# Antibody variants against the pilus assembly protein HicB

The target was the pilus assembly protein HicB from Secundilactobacillus, possibly a single domain of it.

Target sequence: MTTQDHLGNDIELNLTLDAQLYSRLTAIAADKGLPLNAYIVSVLEQVKVSETFEKRQVIGQQVTGRALAADDLVSVAGIYYRYQLADQRPVDPSAKYVVIAANGNSLTLRQL

Starting antibody Fv, numbered sequentially along each chain: VH: EVQLVESGGGLVQPGGSLRLSCAASGFTLSSYSMHWVRQAPGKGLEWVASIMSLVGRTSYADSVKGRFTISADTSKNTAYLQMNSLRAEDTAVYYCARLQREDDGSPYFAYWGQGTLVTVSS VL: DIQMTQSPSSLSASVGDRVTITCRASQSIDILLAWYQQKPGKAPKLLIYSASTLQSGVPSRFSGSRSGTDFTLTISSLQPEDFATYYCQQLLSKPLTFGQGTKVEIK

Computed backbone of the complex, before any changes:
Amino acid sequence: MTTQDHLGNDIELNLTLDAQLYSRLTAIAADKGLPLNAYIVSVLEQVKVSETFEKRQVIGQQVTGRALAADDLVSVAGIYYRYQLADQRPVDPSAKYVVIAANGNSLTLRQL
Amino acid sequence: EVQLVESGGGLVQPGGSLRLSCAASGFTLSSYSMHWVRQAPGKGLEWVASIMSLVGRTSYADSVKGRFTISADTSKNTAYLQMNSLRAEDTAVYYCARLQREDDGSPYFAYWGQGTLVTVSS
Amino acid sequence: DIQMTQSPSSLSASVGDRVTITCRASQSIDILLAWYQQKPGKAPKLLIYSASTLQSGVPSRFSGSRSGTDFTLTISSLQPEDFATYYCQQLLSKPLTFGQGTKVEIK
């Protein structure tokens, strides 16, 4: 996934969609007389700010393995979360980890 | 100025209960994990329990699991250790301590209370 | 659980001596080790964290080092106020275990 944050400009995003989902979206957009991109944007504009949206802002953030020591909590962007490691191995304090998922107050971390 | 003040220690019979308090000042207790460490007379230090009150996460040493409960009241900026089913081996000075971290996340304990004595005796 | 084996259990030394205390971790703990000084009737006082970083306000005669799972606290020139018991502690994983302590007595 490639993004470039353009202040005041549109951002281009490349997505991989399931074929069945792509077909469904294409059919709906065609029925509405919209280009597929315009239809998809109109659906995304209906997303409301919520706890789920705020938690998604942490995906892609990195933490040091040392930050995972001593506690089973980690601070990301000033908020403490529970965490679990995707590979279920012990914390390697010398490594870095990336947030790949967030559910409630729990993050899933993958070693880089 | 960061300060931690323990209270609630005393003499109690085996099987009895006691609640220790750790009053924090100079910082917001919910921003740090808070720990209890005990020291039996003439013995070394033993980690007992911890709480991260912002998310309600607790942990216990095996020697106290099921008997001790760590908690916090963020409105009073105070952590607690409820000790039930006390045994002679629980006799110790109980310290509370605040965990700190460096920029790279490395943890350490720089702030300790002065301790409160718990004596469990017939 | 990670065990911390501290040695010696006690030692006697003269003012001005170089004193060395060691801790061995039962497994790798990276640099996640702290050293504390404790005087009778007082809480532990942090001396060294992250194996070798001197805490603010601690005299420069104290230093810490690491070789693998072996950690060393050194007092380069022992002073009368250094009469105390010293503890190491691992901070990798709970329970956050301590060494059994080293009592330093001044001759």
């Amino acid at each position: 996934m490639t993004t470039q944050d353009h202040l005041g400009n549109d951002i281009e995003l490349n997505l991989t969609l399931d074929a069945q989902l792509y077909s469904r979206l294409t059919a709906i957009a065609a029925d509405k007389g919209l280009p597929l991109n315009a239809y998809i944007v109109s659906v995304l504009e209906q997303v409301k700010v919520s706890e789920t949206f705020e938690k998604r802002q942490v995906i892609g953030q990195q933490v040091t393995g040392r930050a995972l020591a001593a506690d089973d909590l980690v601070s990301v962007a000033g908020i403490y979360y529970r965490y679990q490691l995707a590979d279920q191995r012990p914390v390697d304090p010398s490594a870095k980890y990336v947030v790949i998922a967030a559910n409630g107050n729990s993050l899933t971390l993958r070693q880089l | 100025e960061v300060q931690l003040v323990e209270s609630g220690g005393g003499l109690v019979q085996p099987g009895g209960s006691l609640r220790l308090s750790c009053a924090a000042s100079g910082f917001t207790l919910s921003s740090y994990s808070m720990h209890w460490v005990r020291q039996a007379p003439g013995k070394g230090l033993e980690w007992v329990a911890s709480i991260m009150s912002l998310v309600g996460r607790t942990s216990y040493a095996d020697s106290v699991k099921g008997r001790f409960t760590i908690s916090a009241d963020t409105s009073k900026n105070t952590a607690y250790l409820q000790m039930n089913s006390l045994r002679a081996e629980d006799t110790a000075v109980y310290y509370c301590a605040r965990l700190q971290r460096e920029d790279d996340g490395s943890p350490y304990f720089a702030y300790w209370g002065q301790g409160t004595l718990v004596t469990v005796s017939s | 659980d990670i065990q911390m084996t501290q040695s010696p259990s006690s030692l006697s030394a003269s003012v001005g001596d170089r004193v060395t205390i060691t801790c061995r971790a039962s497994q790798s703990i990276d640099i996640l080790l702290a050293w504390y000084q404790q005087k009778p009737g007082k809480a532990p006082k942090l001396l060294i964290y992250s194996a070798s970083t001197l805490q603010s306000g601690v005299p420069s005669r104290f230093s810490g080092s690491r070789s693998g799972t072996d950690f060393t606290l050194t007092i380069s020139s022992l002073q009368p106020e250094d009469f105390a018991t010293y503890y190491c502690q691992q901070l990798l994983s709970k329970p956050l275990t301590f060494g059994q302590g080293t009592k330093v007595e001044i001759k």

Every structure and every effect on binding described here was predicted by computation, and none was measured.

## 1. Light L91S

The first round made the change L91S in CDR-L3 of the light chain, where leucine had grazed the target's A69 and A70. Computed binding went down, and the starting design remained the incumbent. Serine could not be placed reliably, but a small polar residue may have been a poor substitute for leucine beside two alanines.

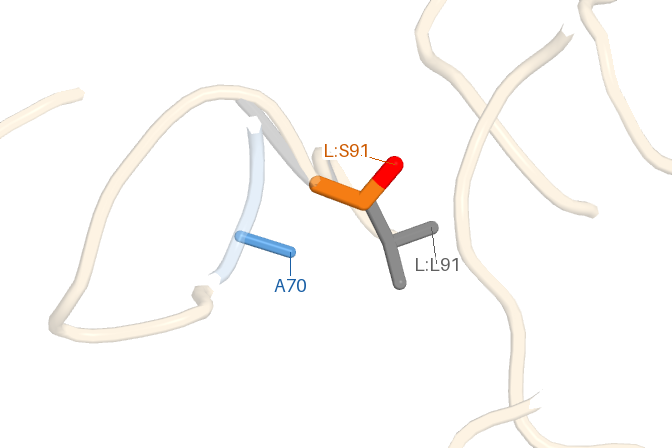
Light L91S near target A70, overlaid on the earlier pose, with the old side chain gray, the new one orange and the target blue. Only one of the repeated predictions is pictured each time, with dashes for its possible hydrogen bonds; a bond that most other predictions lack is treated as absent in the text.

## 2. Heavy G105P

Heavy G105, in CDR-H3, lay in faint contact with target T64, R66 and A67. Changing it to proline lowered computed binding, so the glycine stayed. The model offered no dependable arrangement of the complex. Proline's ring may have crowded the site or restricted a backbone that needed glycine's freedom.

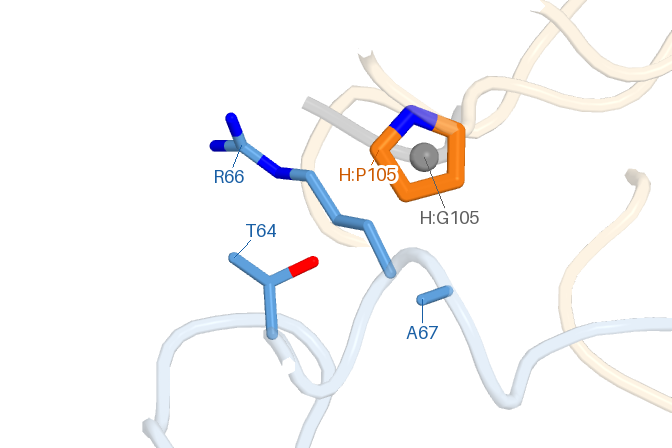
Heavy G105P with target T64, R66 and A67.

## 3. Heavy G105L

The same glycine, at the fringe of target T64, R66 and A67, was next changed to leucine. Computed binding fell below the incumbent's, and the geometry was again uncertain. Since two quite different residues had both fared worse, the position probably depended on glycine's small size or flexibility.

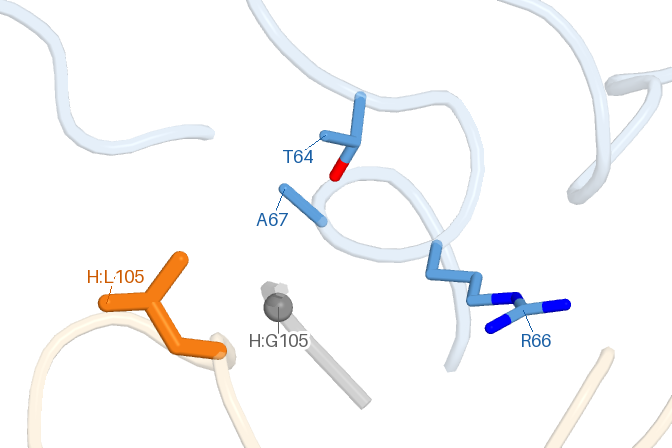
Heavy G105L, overlaid on the earlier pose, with target T64, R66 and A67.

## 4. Heavy M52F

In CDR-H2, heavy M52 rested against target L73 and Y80, and this round exchanged it for phenylalanine. Computed binding went up, making M52F the incumbent. The ring kept both partners, while heavy L99 came into contact with target A70. A broad, rigid aromatic face probably matched this hydrophobic patch better than methionine's flexible chain.

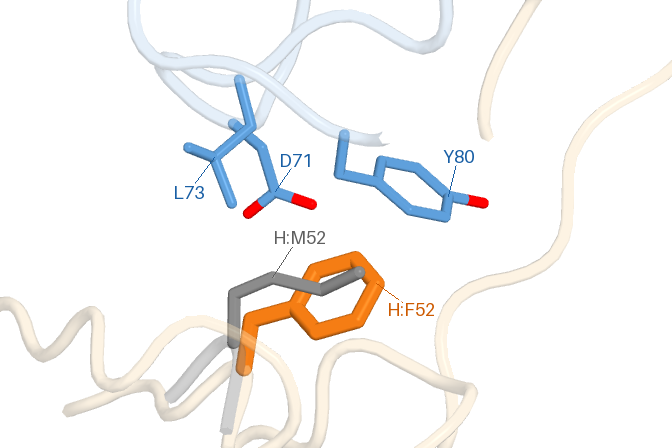
Heavy M52F with target D71, L73 and Y80.

## 5. Heavy S106Q

Heavy S106 of CDR-H3, which only brushed target R66, became glutamine. The result was a drop in computed binding, and the incumbent stood. No trustworthy structure emerged to explain it, although the longer side chain may have been difficult to accommodate.

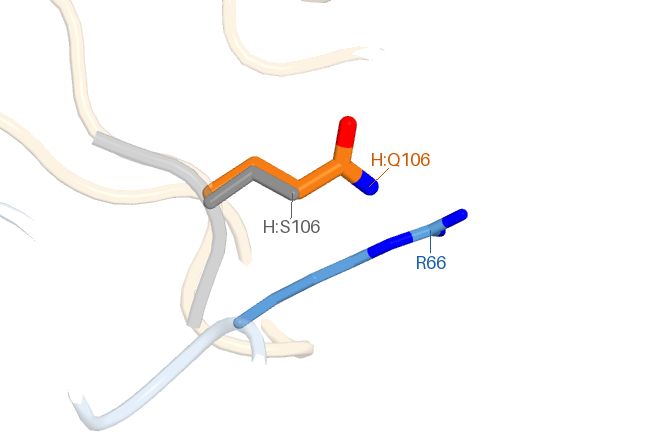
Heavy S106Q beside target R66.

## 6. Heavy H35K

The change H35K put lysine in CDR-H1 of the heavy chain, where histidine had made marginal contact with target D71. Computed binding went down sharply, and the change was set aside. Lysine could in principle pair with aspartate, but the complex was too poorly defined to show whether it did, leaving the loss unexplained.

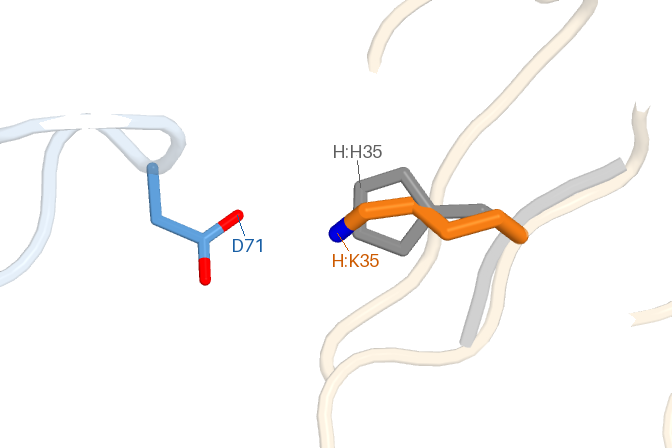
Heavy H35K near target D71, overlaid on the earlier pose.

## 7. Heavy A110D

Heavy A110, in CDR-H3, had no consistent contact with the target and was changed to aspartate. Computed binding rose, and A110D joined M52F in the incumbent. The aspartate made no lasting contact either, so the interface did not account for the gain. An indirect effect on the loop's shape or on the antibody's charge was possible.

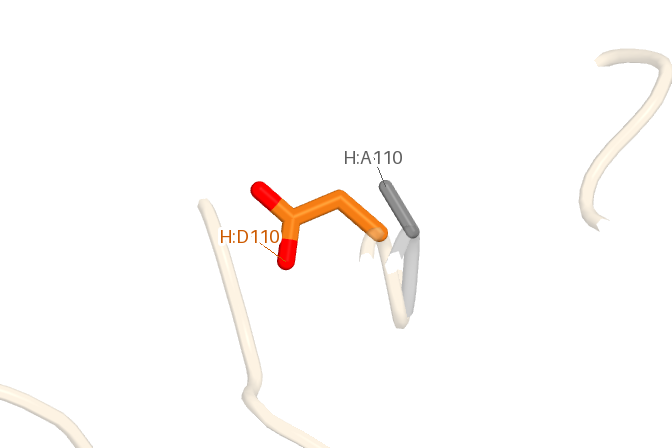
Heavy A110D, with no target residue near enough to be drawn.

## 8. Heavy S106Q

With heavy D110 in place, glutamine was again substituted for heavy S106 at the edge of target R66. Computed binding declined, and serine was retained. This time Q106 was seen lying against R66, and light K94 gained packing against target D71. However, heavy R101 lost its hydrogen bond to the R66 backbone, and heavy R57 no longer leaned on target R82. The added bulk appeared to win contact at its neighbours' expense.

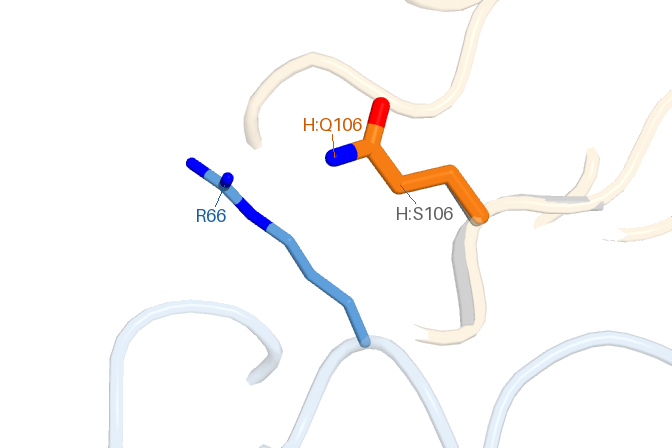
Heavy S106Q beside target R66, with the old binder overlaid on the new pose.

## 9. Heavy R101V

Heavy R101 in CDR-H3 formed a salt bridge with target D71 and hydrogen bonds to the backbone of R66, A67 and A69. With valine there, computed binding fell steeply, and the incumbent kept its arginine. The variant had no credible docked structure. Short and uncharged, valine could supply none of those side-chain bonds, which suggested that the arginine was an anchor.

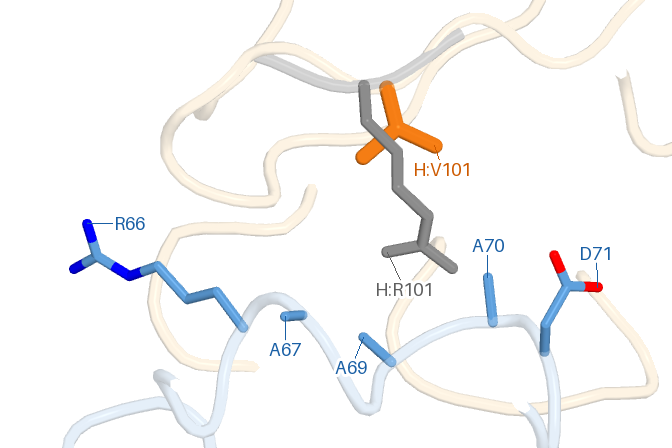
Heavy R101V, overlaid on the earlier pose, with target R66, A67, A69, A70 and D71.

## 10. Heavy F52I

This round replaced heavy F52, seated on target L73 and Y80, with isoleucine. Computed binding went down, so phenylalanine was carried forward. I52 touched both residues and target D71 as well, but heavy V55 shifted from L73 to Y80, and heavy R57 lost its packing against target R82. As both methionine and isoleucine trailed phenylalanine, the patch seemed to prefer an aromatic shape over hydrophobicity alone.

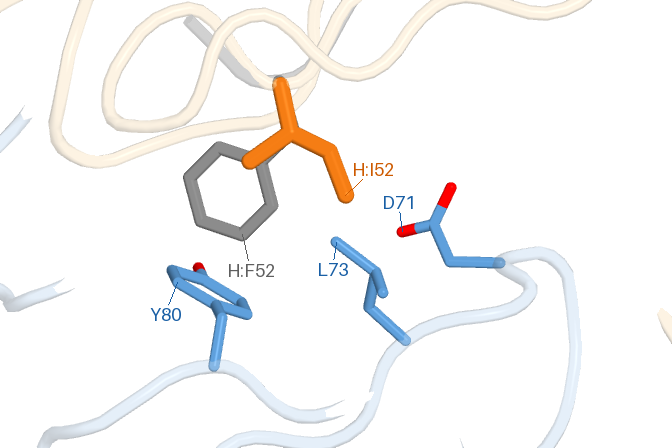
Heavy F52I with target D71, L73 and Y80, the old binder overlaid on the new pose.

## 11. Heavy S106G

Heavy S106, still in slight contact with target R66, was reduced to glycine. A large fall in computed binding followed, leaving the incumbent unchanged. The model could not settle on a binding geometry. Bulk was evidently not the only concern here, and serine may have steadied a loop that became too loose with consecutive glycines.

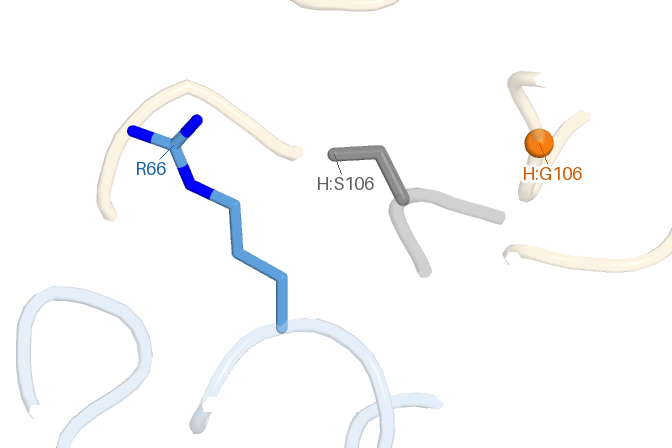
Heavy S106G beside target R66, overlaid on the earlier pose.

## 12. Heavy H35K

Lysine was tried again in place of heavy H35, which skimmed target D71, now in a design carrying heavy D110. Computed binding went up, and this variant became the incumbent. K35 formed a salt bridge with D71, light K94 gained one with target D72, and heavy V55 added contact with target Y80. Heavy R101 gave up its hydrogen bond to the R66 backbone.

Charge pairing plausibly supplied the gain, yet the same change had lowered computed binding severely in round 6. Only A110D distinguished the two backgrounds, so the aspartate may have helped accommodate the extra positive charge, though the contacts did not show how.

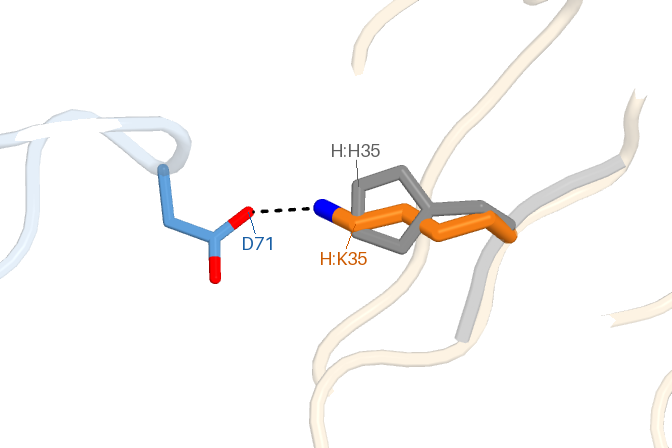
Heavy H35K with target D71.

## 13. Heavy S106Q

In the new incumbent, heavy S106 still just reached target R66, and it was once more changed to glutamine. Computed binding decreased, and the change was dropped. Q106 pressed against R66, while heavy R101 lost its hydrogen bond to the backbone of target A67. As in round 8, the larger residue seemed to disturb the anchoring arginine.

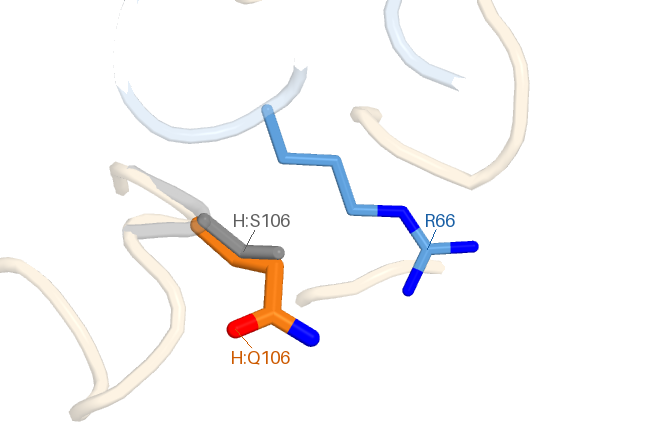
Heavy S106Q next to target R66.

## 14. Heavy S106K

Lysine then took the place of heavy S106, on the margin of target R66. Computed binding went down by a wide margin, and the incumbent held. K106 lay against R66, bringing two positive charges together. Heavy D104 lost its salt bridge with R66, and light L32 lost contact with target P93. Repulsion probably compounded the cost of a long side chain.

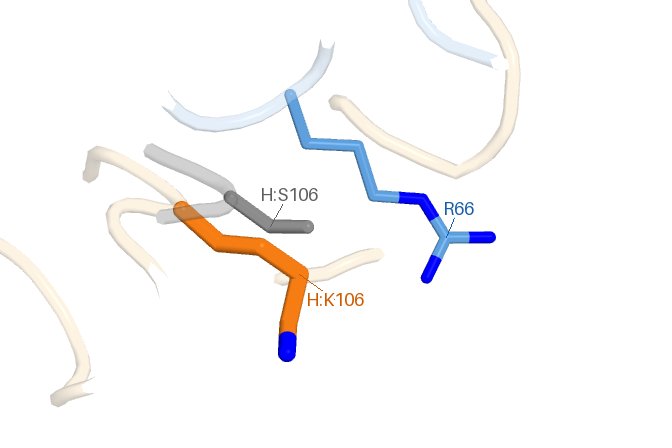
Heavy S106K next to target R66.

## The resulting design and the target's preferences

The best design came from round 12 and carried heavy H35K, M52F and A110D. Its computed binding was far above that of the start, and its interface was modelled with moderate confidence.

Final sequence: VH: EVQLVESGGGLVQPGGSLRLSCAASGFTLSSYSMKWVRQAPGKGLEWVASIFSLVGRTSYADSVKGRFTISADTSKNTAYLQMNSLRAEDTAVYYCARLQREDDGSPYFDYWGQGTLVTVSS VL: DIQMTQSPSSLSASVGDRVTITCRASQSIDILLAWYQQKPGKAPKLLIYSASTLQSGVPSRFSGSRSGTDFTLTISSLQPEDFATYYCQQLLSKPLTFGQGTKVEIK

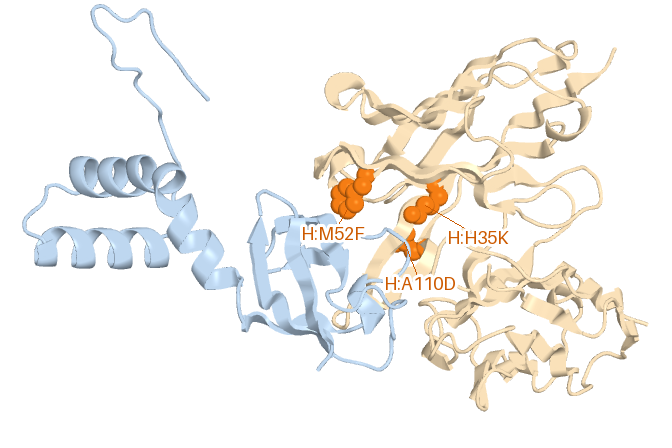
The whole final complex, with the target pale blue, the binder pale orange and the side chains that differ from the start as orange spheres.

The predictions favored long, positively charged side chains around the target's acidic loop. Heavy K35 and R101 paired with D71, which also accepted a hydrogen bond from heavy S33, while heavy R57 and light K94 paired with D72. K35 was favored only alongside heavy D110. Target R66 called for the opposite charge, supplied by heavy D104 and light D30.

Nonpolar contacts completed the modelled interface. Target L73 and Y80 were best served by an aromatic ring at heavy 52, flanked by heavy V55. Heavy P107 and light L96 covered target A70, and light L32 and L92 met target P93, although these contacts were not tested by substitution.

The predictions also favored keeping light L91, heavy G105 and heavy S106, despite their faint contacts. The changes to avoid were removing heavy R101, trading light L91 for a small polar residue, enlarging heavy G105, and either lengthening or removing the side chain of heavy S106, particularly if that placed a positive charge beside target R66.